# Designing an antibody against a bacterial response regulator

The target is a response regulator transcription factor from Alphaproteobacteria, possibly just one domain of it.

Target sequence: MKQTATRNGNRILIVDDDDDFRQILSQQMQLHEGFVATQVATAADALRESRNNSYDFIILDVGLPDMDGREACRVMRRNGVTTPIIMLTGADTEVDTILGLDSGANDYVTKPFRIEVLLARIRALDH

The binder is an antibody Fv, with starting sequences: VH: QVQLQQSAAELARPGASVKMSCKASGYTFTDHRMHWVKQRPGQGLEWIGYIRPGNGFTEYNQNFKDKTTLTADKSSSTAYMQLNSLTSEDSAVYYCARIEGNSALVYWGQGTLVTVSA VL: DIVLTQSPASLAVSLGQRATISCRASESLDQYLYITLNWFQQTPGQPPKLLIYGTSNLASGVPARFSGSGSGTDFSLNIHPMEEDDTAMYFCQQYWNRLATFGGGTKLEIK

In silico complex, binder last:
């Protein structure tokens, strides 16, 4: 059963409907962490990707066009996805953070954020 | 062409609530966020927040989270902002605005003046 | 929270001369992943009008006498030559992934 061990463990799913932000974030993940990024703009596509492919990390925006990203996270967890998930939000209230963590996410980052903050959180979960 | 038509000026007493509207035309209402901005007389602009009309999702500037409620009606292509517990600090012009492309609030409504007086 | 501080609060410039308006961010914008700095013009009784997006790009229909520059914490809007129609309020704005903050504004008028 060695075949599953041949992956690099560097696949990241980036879910955000802002095309420019998403492309720049993908470039930074490649540059700083060597990730290979799959980019999607909607919760529906994120759910499909998480069912059909294995990912080592997921970055998931709360403010998606078709579904609250926290709800998408709950659906992923109910479907058996165990991948580390970091939520991105534009709101920084304790209530919104608690609701994000109650969704099954591993961490929560408020926007705007510095890239080194996100990288530190990824590294903390990468074990 | 994109047009944002806002409701008429409001006069209100302290402690009351007002609800204003922003009717969109010239584009698919549910495809774009609607932003709201406050401007007190002779002062700068304050970003309030936005709504995604397609699903009702909102994000707020922290300073406005307890003051404002953003809603939208897809069937009438109309966004709404409600201001609660009015004080004189709420007297301002309120704009709705939409982003063009990737970076800037390009389309603005004409503004709704709210005056709070005893 | 990023705070934008504009200076001066008020500026009077002779026709044909250069007007320079500054916007200082409370922290370097270069540290953030894809943040934009925009400039708006507002004449009395009108909504704001976009002049400059992404620090230095002219919006559609904006005359070339407007220009923007800057990086890090320091950004500027330049108007040269100054014309009568340029009497207005000017605002800088940072915009990052759907979130926005405005500067306090600068009143520009003819000397």
């Amino acid at each position: 059963m060695k075949q599953t061990a041949t992956r690099n463990g560097n696949r990241i799913l980036i879910v955000d409907d802002d095309d420019d932000f998403r492309q720049i974030l993908s470039q930074q993940m490649q540059l700083h962490e060597g990730f290979v990024a799959t980019q999607v703009a909607t919760a529906a596509d994120a759910l499909r990707e998480s069912r059909n492919n294995s990912y080592d990390f997921i970055i998931l925006d709360v403010g998606l066009p078709d579904m609250d990203g926290r709800e998408a996270c709950r659906v992923m967890r109910r479907n058996g996805v165990t991948t580390p998930i970091i939520m991105l939000t534009g709101a920084d209230t304790e209530v919104d953070t608690i609701l994000g963590l109650d969704s099954g996410a591993n961490d929560y980052v408020t926007k705007p954020f510095r890239i080194e903050v996100l990288l530190a959180r990824i590294r903390a979960l990468d074990h | 062409q994109v047009q944002l038509q806002q409701s008429a000026a409001e006069l209100a007493r302290p402690g009351a609530s007002v609800k204003m509207s922003c009717k969109a035309s010239g584009y698919t209402f549910t495809d774009h966020r609607m932003h709201w901005v406050k401007q007190r007389p002779g002062q700068g602009l304050e970003w309030i927040g936005y709504i995604r009309p397609g699903n009702g999702f909102t994000e707020y500037n922290q300073n406005f989270k307890d003051k404002t409620t953003l809603t939208a009606d897809k069937s009438s292509s109309t966004a709404y902002m409600q201001l609660n517990s009015l004080t004189s600090e709420d007297s301002a012009v309120y704009y709705c605005a939409r982003i063009e492309g990737n970076s800037a609030l390009v389309y603005w409504g004409q503004g709704t003046l709210v005056t709070v007086s005893a | 929270d990023i705070v934008l501080t504009q200076s001066p609060a008020s500026l009077a410039v002779s026709l044909g001369q250069r007007a320079t308006i500054s916007c200082r961010a409370s922290e370097s914008l270069d540290q953030y992943l894809y943040i934009t700095l925009n400039w708006f013009q507002q004449t009395p009784g009108q909504p704001p009008k976009l002049l400059i997006y992404g620090t230095s790009n002219l919006a559609s229909g904006v005359p070339a006498r407007f220009s923007g520059s800057g990086s890090g914490t320091d950004f500027s809007l330049n108007i040269h030559p100054m014309e009568e129609d340029d009497t207005a309020m000017y605002f800088c704005q940072q915009y990052w992934n759907r979130l926005a903050t405005f500067g306090g504004g600068t009143k520009l008028e003819i000397k």

The site includes an acidic patch (Asp16, Asp17, Asp18, Asp20), the Val62–Asp68 loop, and a largely hydrophobic surface around Phe21, Ile24 and Lys111–Ile115. Binder residues carry H: (heavy) or L: (light), and target residues have no prefix. Numbering is sequential along each chain, without an antibody scheme. All structures and binding effects here are predictions, not measurements.

## 1. What do H:R33Y and L:Y32R do to the starting design?

Predicted binding is weaker. Originally, H:Arg33 forms a salt bridge with Asp17, and L:Tyr32 rests against Pro112, Phe113 and Arg114. Neither replacement can be placed reliably. Losing a charge pair or bringing a positive charge near Arg114 could each be responsible.

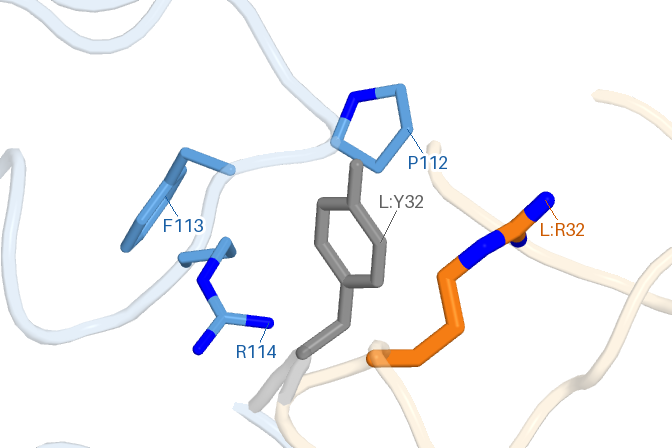
L:Y32R beside Pro112, Phe113 and Arg114, with the old side chain gray, the new one orange and target residues blue. The close-ups each come from a single predicted structure, whose polar contacts are dashed; a bond that most other predictions lack is treated as absent in the text.

## 2. How does L:R98W compare with the starting design?

Predicted binding is essentially unchanged, so the starting design stays. L:Arg98 pairs with Asp16, Asp17 and Asp61 but lies near the similarly charged Lys111. Removing both attraction and repulsion might balance out, though the tryptophan's position is uncertain.

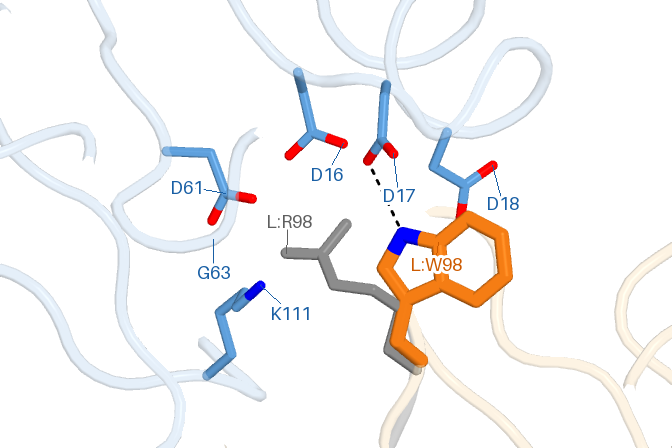
L:R98W with Asp16, Asp17, Asp61 and Lys111.

## 3. What follows from L:L33I with L:Y34K?

The modelled interface improves, making this the best design so far. In CDR-L1, L:Ile33 keeps leucine's contacts with Phe21 and Ile24, trading Leu25 and Gln28 for Phe113 and Ile115. L:Lys34 replaces tyrosine's hydrogen bond to Asp20 with a salt bridge to Asp18, while still lying against Asp20 and Ile24. Both suit their surroundings, and neither can be credited alone.

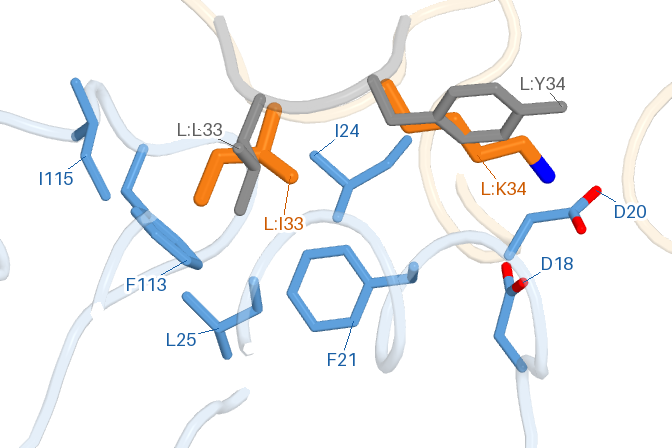
L:L33I and L:Y34K with Asp18, Asp20, Phe21, Ile24, Phe113 and Ile115.

## 4. What happens on adding L:Y32T and L:N97Y?

Predicted binding is much weaker than for design 3. The mutations remove L:Tyr32's ring from Pro112–Arg114 and the L:Asn97 amide that hydrogen-bonds to Asp16. Threonine may cover too little surface, or tyrosine may crowd the site, but the model gives no dependable placement for either.

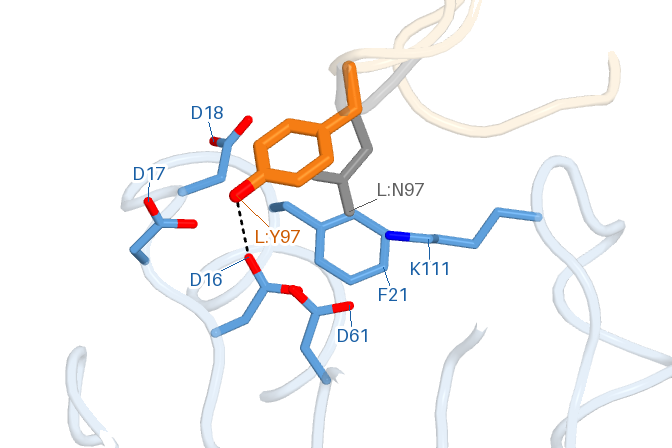
L:N97Y near Asp16, Phe21 and Lys111.

## 5. How does H:R52Y fare?

It is computed to be unfavorable relative to design 3. In CDR-H2, H:Arg52 makes a salt bridge with Asp17, hydrogen-bonds to the Gly63 backbone and touches Leu64 and Pro65. Tyrosine's contacts are unresolved, and the lost charge is one possible cost.

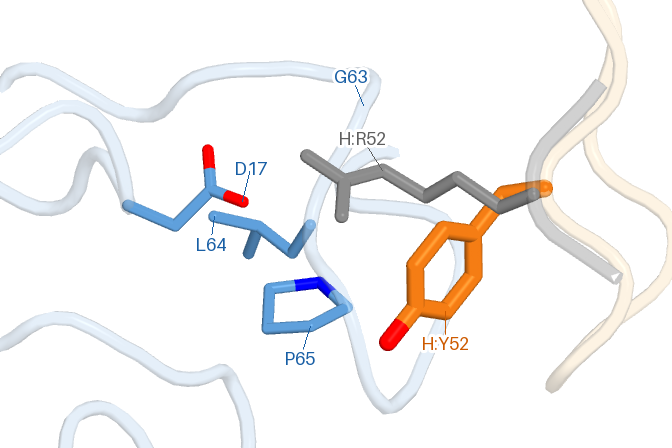
H:R52Y with Asp17, Gly63, Leu64 and Pro65.

## 6. What about H:R52Y together with H:N55S?

Predicted binding is much stronger, and this replaces design 3 as the best design so far. H:Tyr52 hydrogen-bonds to Asp17 in place of the salt bridge and lies along Gly63–Pro65. Like asparagine, H:Ser55 bonds to the backbone of Leu64 and Pro65, the latter through its own backbone, and it also meets Asp66 and Met67.

Only serine distinguishes this from design 5, so its small size may let the tyrosine settle. Serine's effect without that tyrosine is untested.

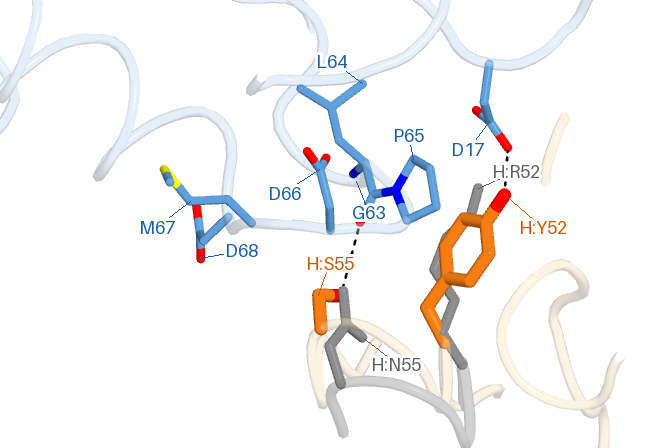
H:R52Y and H:N55S with Asp17 and the Gly63–Asp68 stretch.

## 7. What is the effect of H:G54F?

The modelled interface deteriorates relative to design 6. H:Gly54 only grazes Pro65, whereas phenylalanine reaches Asp66, a poor partner for a nonpolar ring. Despite some gains elsewhere, H:Ser55 loses Leu64 and Met67, and H:Tyr52 loses Gly63, suggesting that the bulk displaces the loop.

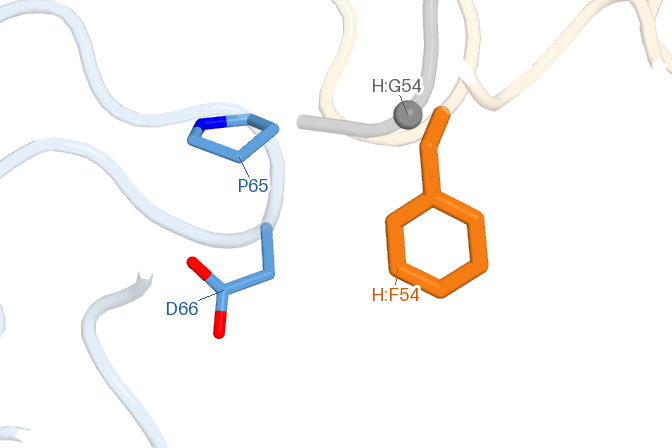
H:G54F beside Pro65 and Asp66.

## 8. Where do H:F57G and L:Y32F lead?

They give weaker predicted binding than design 6. Glycine abandons H:Phe57's contacts with Val62, Gly63 and Asp68, and H:Tyr52 loses some packing. L:Phe32 keeps tyrosine's contacts with Pro112–Arg114. The missing heavy-chain ring is therefore the likelier cause, though neither mutation is tested alone.

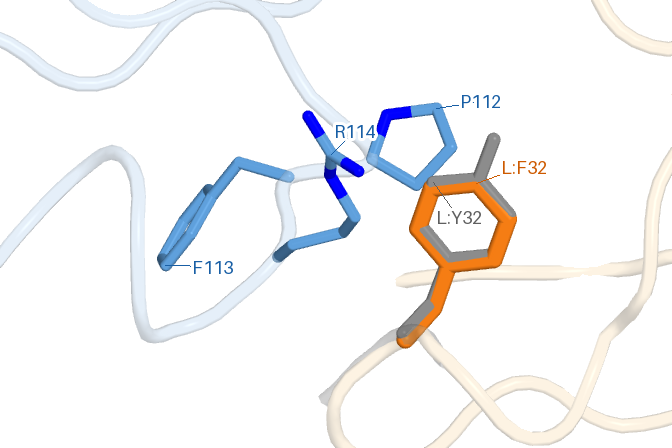
L:Y32F against Pro112, Phe113 and Arg114.

## 9. What does H:S55T change?

The modelled interface deteriorates sharply from design 6. Threonine still bonds to the Pro65 backbone and touches Asp66, but loses serine's contacts with Leu64 and Met67. Neighboring H:Tyr52 lets go of Asp17 and Gly63. One extra methyl group apparently upsets a close fit, and gains elsewhere do not compensate.

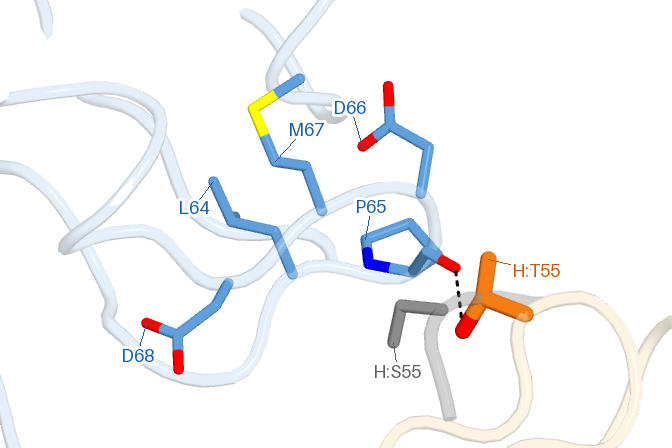
H:S55T along Leu64–Asp68.

## 10. How does L:R98Y turn out?

The mutation is computed to be favorable and joins the best design so far. In design 6, L:Arg98 has lost its original salt bridges and merely brushes Gly90. L:Tyr98 hydrogen-bonds to Asp16 and Asp17 and rests on Asp18, while H:Arg33 gains a bond to the Gly63 backbone. A neutral hydroxyl plausibly serves these acids without repelling Lys111.

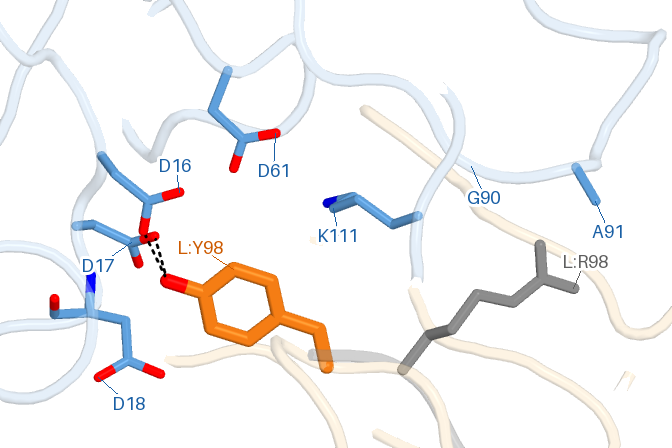
L:R98Y with Asp16, Asp17, Asp18, Gly90 and Lys111.

## 11. What comes of L:I33W?

Predicted binding is weaker than for design 10. L:Ile33 now touches Phe21 and Ile115, and tryptophan adds Ile24, Leu25 and Phe113. However, L:Lys34 loses Phe21 and H:Tyr52 loses Gly63, so the large ring may fit at its partners' expense.

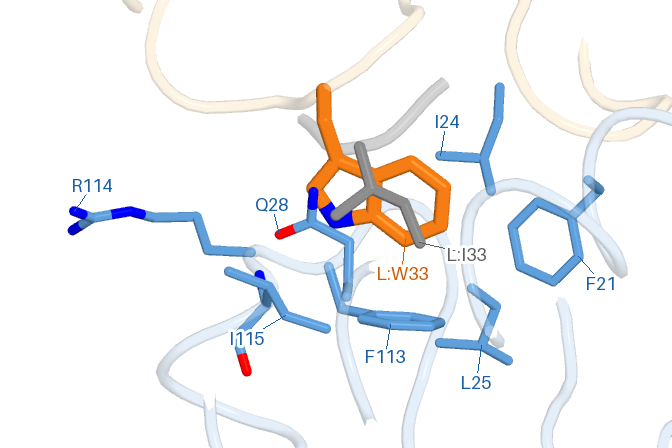
L:I33W among Phe21, Ile24, Leu25, Phe113 and Ile115.

## 12. How do H:Y50Q and H:S55T perform together?

They are computed to be strongly unfavorable against design 10. H:Tyr50 only skims Gly63, and glutamine makes no lasting contact. H:Thr55 touches Asp66 and Met67 without serine's backbone hydrogen bonds, and H:Phe57 loses Asp68. Given design 9, threonine could explain the decline, leaving glutamine's share unknown.

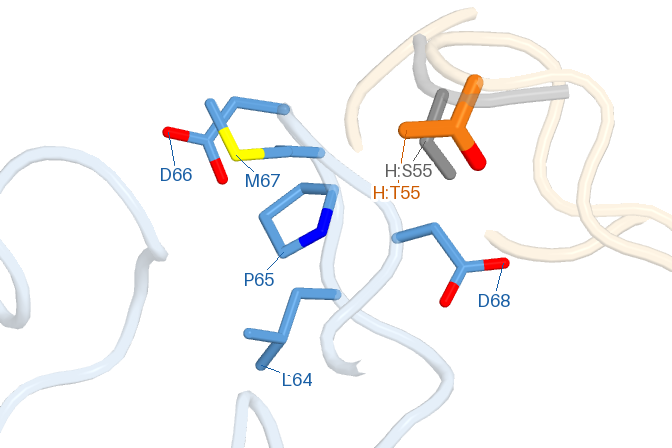
H:S55T beside Leu64, Pro65, Asp66 and Met67.

## 13. What results from H:R33S with L:I33L?

The modelled interface deteriorates compared with design 10. Serine loses H:Arg33's salt bridge to Asp17 and its bond to the Gly63 backbone. Leucine keeps Ile115 and reaches Ile24, Leu25 and Gln28, but both it and L:Lys34 leave Phe21. Either set of losses could matter.

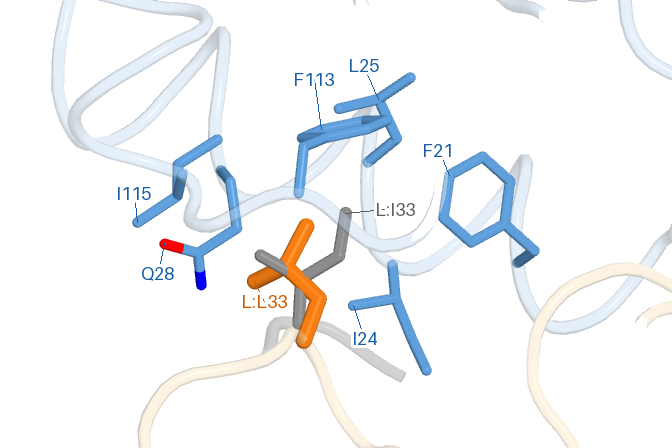
L:I33L with Phe21, Ile24, Leu25, Gln28 and Ile115.

## 14. What do H:Y52K and H:G101R bring?

Predicted binding is far weaker than for design 10. H:Lys52 turns tyrosine's hydrogen bond with Asp17 into a salt bridge and bonds to the Gly63 backbone, but loses Pro65, while H:Arg33 loses Gly63. In CDR-H3, H:Arg101 pairs with Asp19 where glycine had no steady partner. These contacts do not readily explain so large a decline, although the lost ring may contribute.

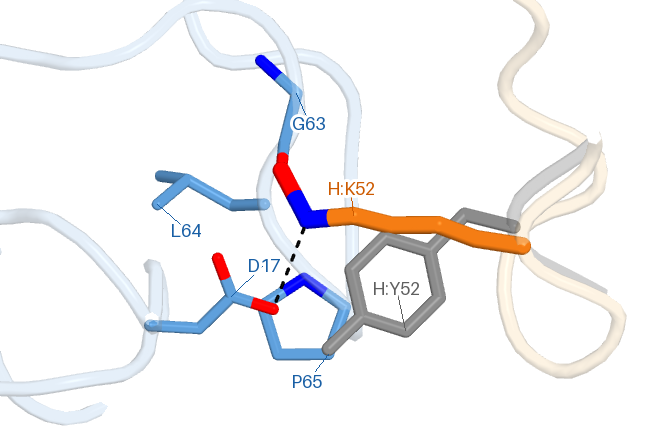
H:Y52K with Asp17, Gly63, Leu64 and Pro65.

## What the predictions favor

Design 10 is the best overall, carrying H:R52Y, H:N55S, L:L33I, L:Y34K and L:R98Y. Its predicted binding is much stronger than the starting design's, with moderate confidence in the modelled interface.

Final sequences: VH: QVQLQQSAAELARPGASVKMSCKASGYTFTDHRMHWVKQRPGQGLEWIGYIYPGSGFTEYNQNFKDKTTLTADKSSSTAYMQLNSLTSEDSAVYYCARIEGNSALVYWGQGTLVTVSA VL: DIVLTQSPASLAVSLGQRATISCRASESLDQYIKITLNWFQQTPGQPPKLLIYGTSNLASGVPARFSGSGSGTDFSLNIHPMEEDDTAMYFCQQYWNYLATFGGGTKLEIK

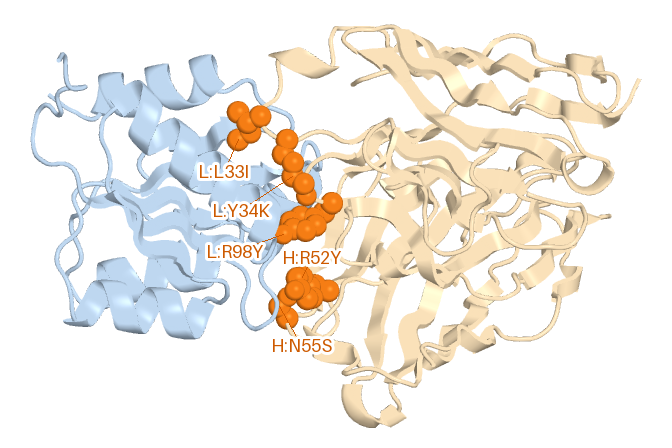
The final complex, with the target pale blue, the binder pale orange and the mutated side chains as orange spheres.

At the acidic patch, the predictions favor a mix of positive charges (H:Arg33, L:Lys34) and tyrosine hydrogen bonds (H:Tyr52, L:Tyr98). Along Val62–Asp68, they favor small H:Gly54 and H:Ser55 between the rings of H:Tyr52 and H:Phe57, with the serine bonding to the target backbone. The hydrophobic surface is covered by aromatic L:Tyr32 and the unvaried L:Trp96, with compact L:Ile33 against Phe21 and Ile115. Support for H:Arg33, H:Phe57, L:Tyr32 and L:Lys34 comes only from paired mutations.

The predictions argue against threonine at H:55, bulky rings at H:54 or L:33, and assuming that more salt bridges or contacts make a better interface.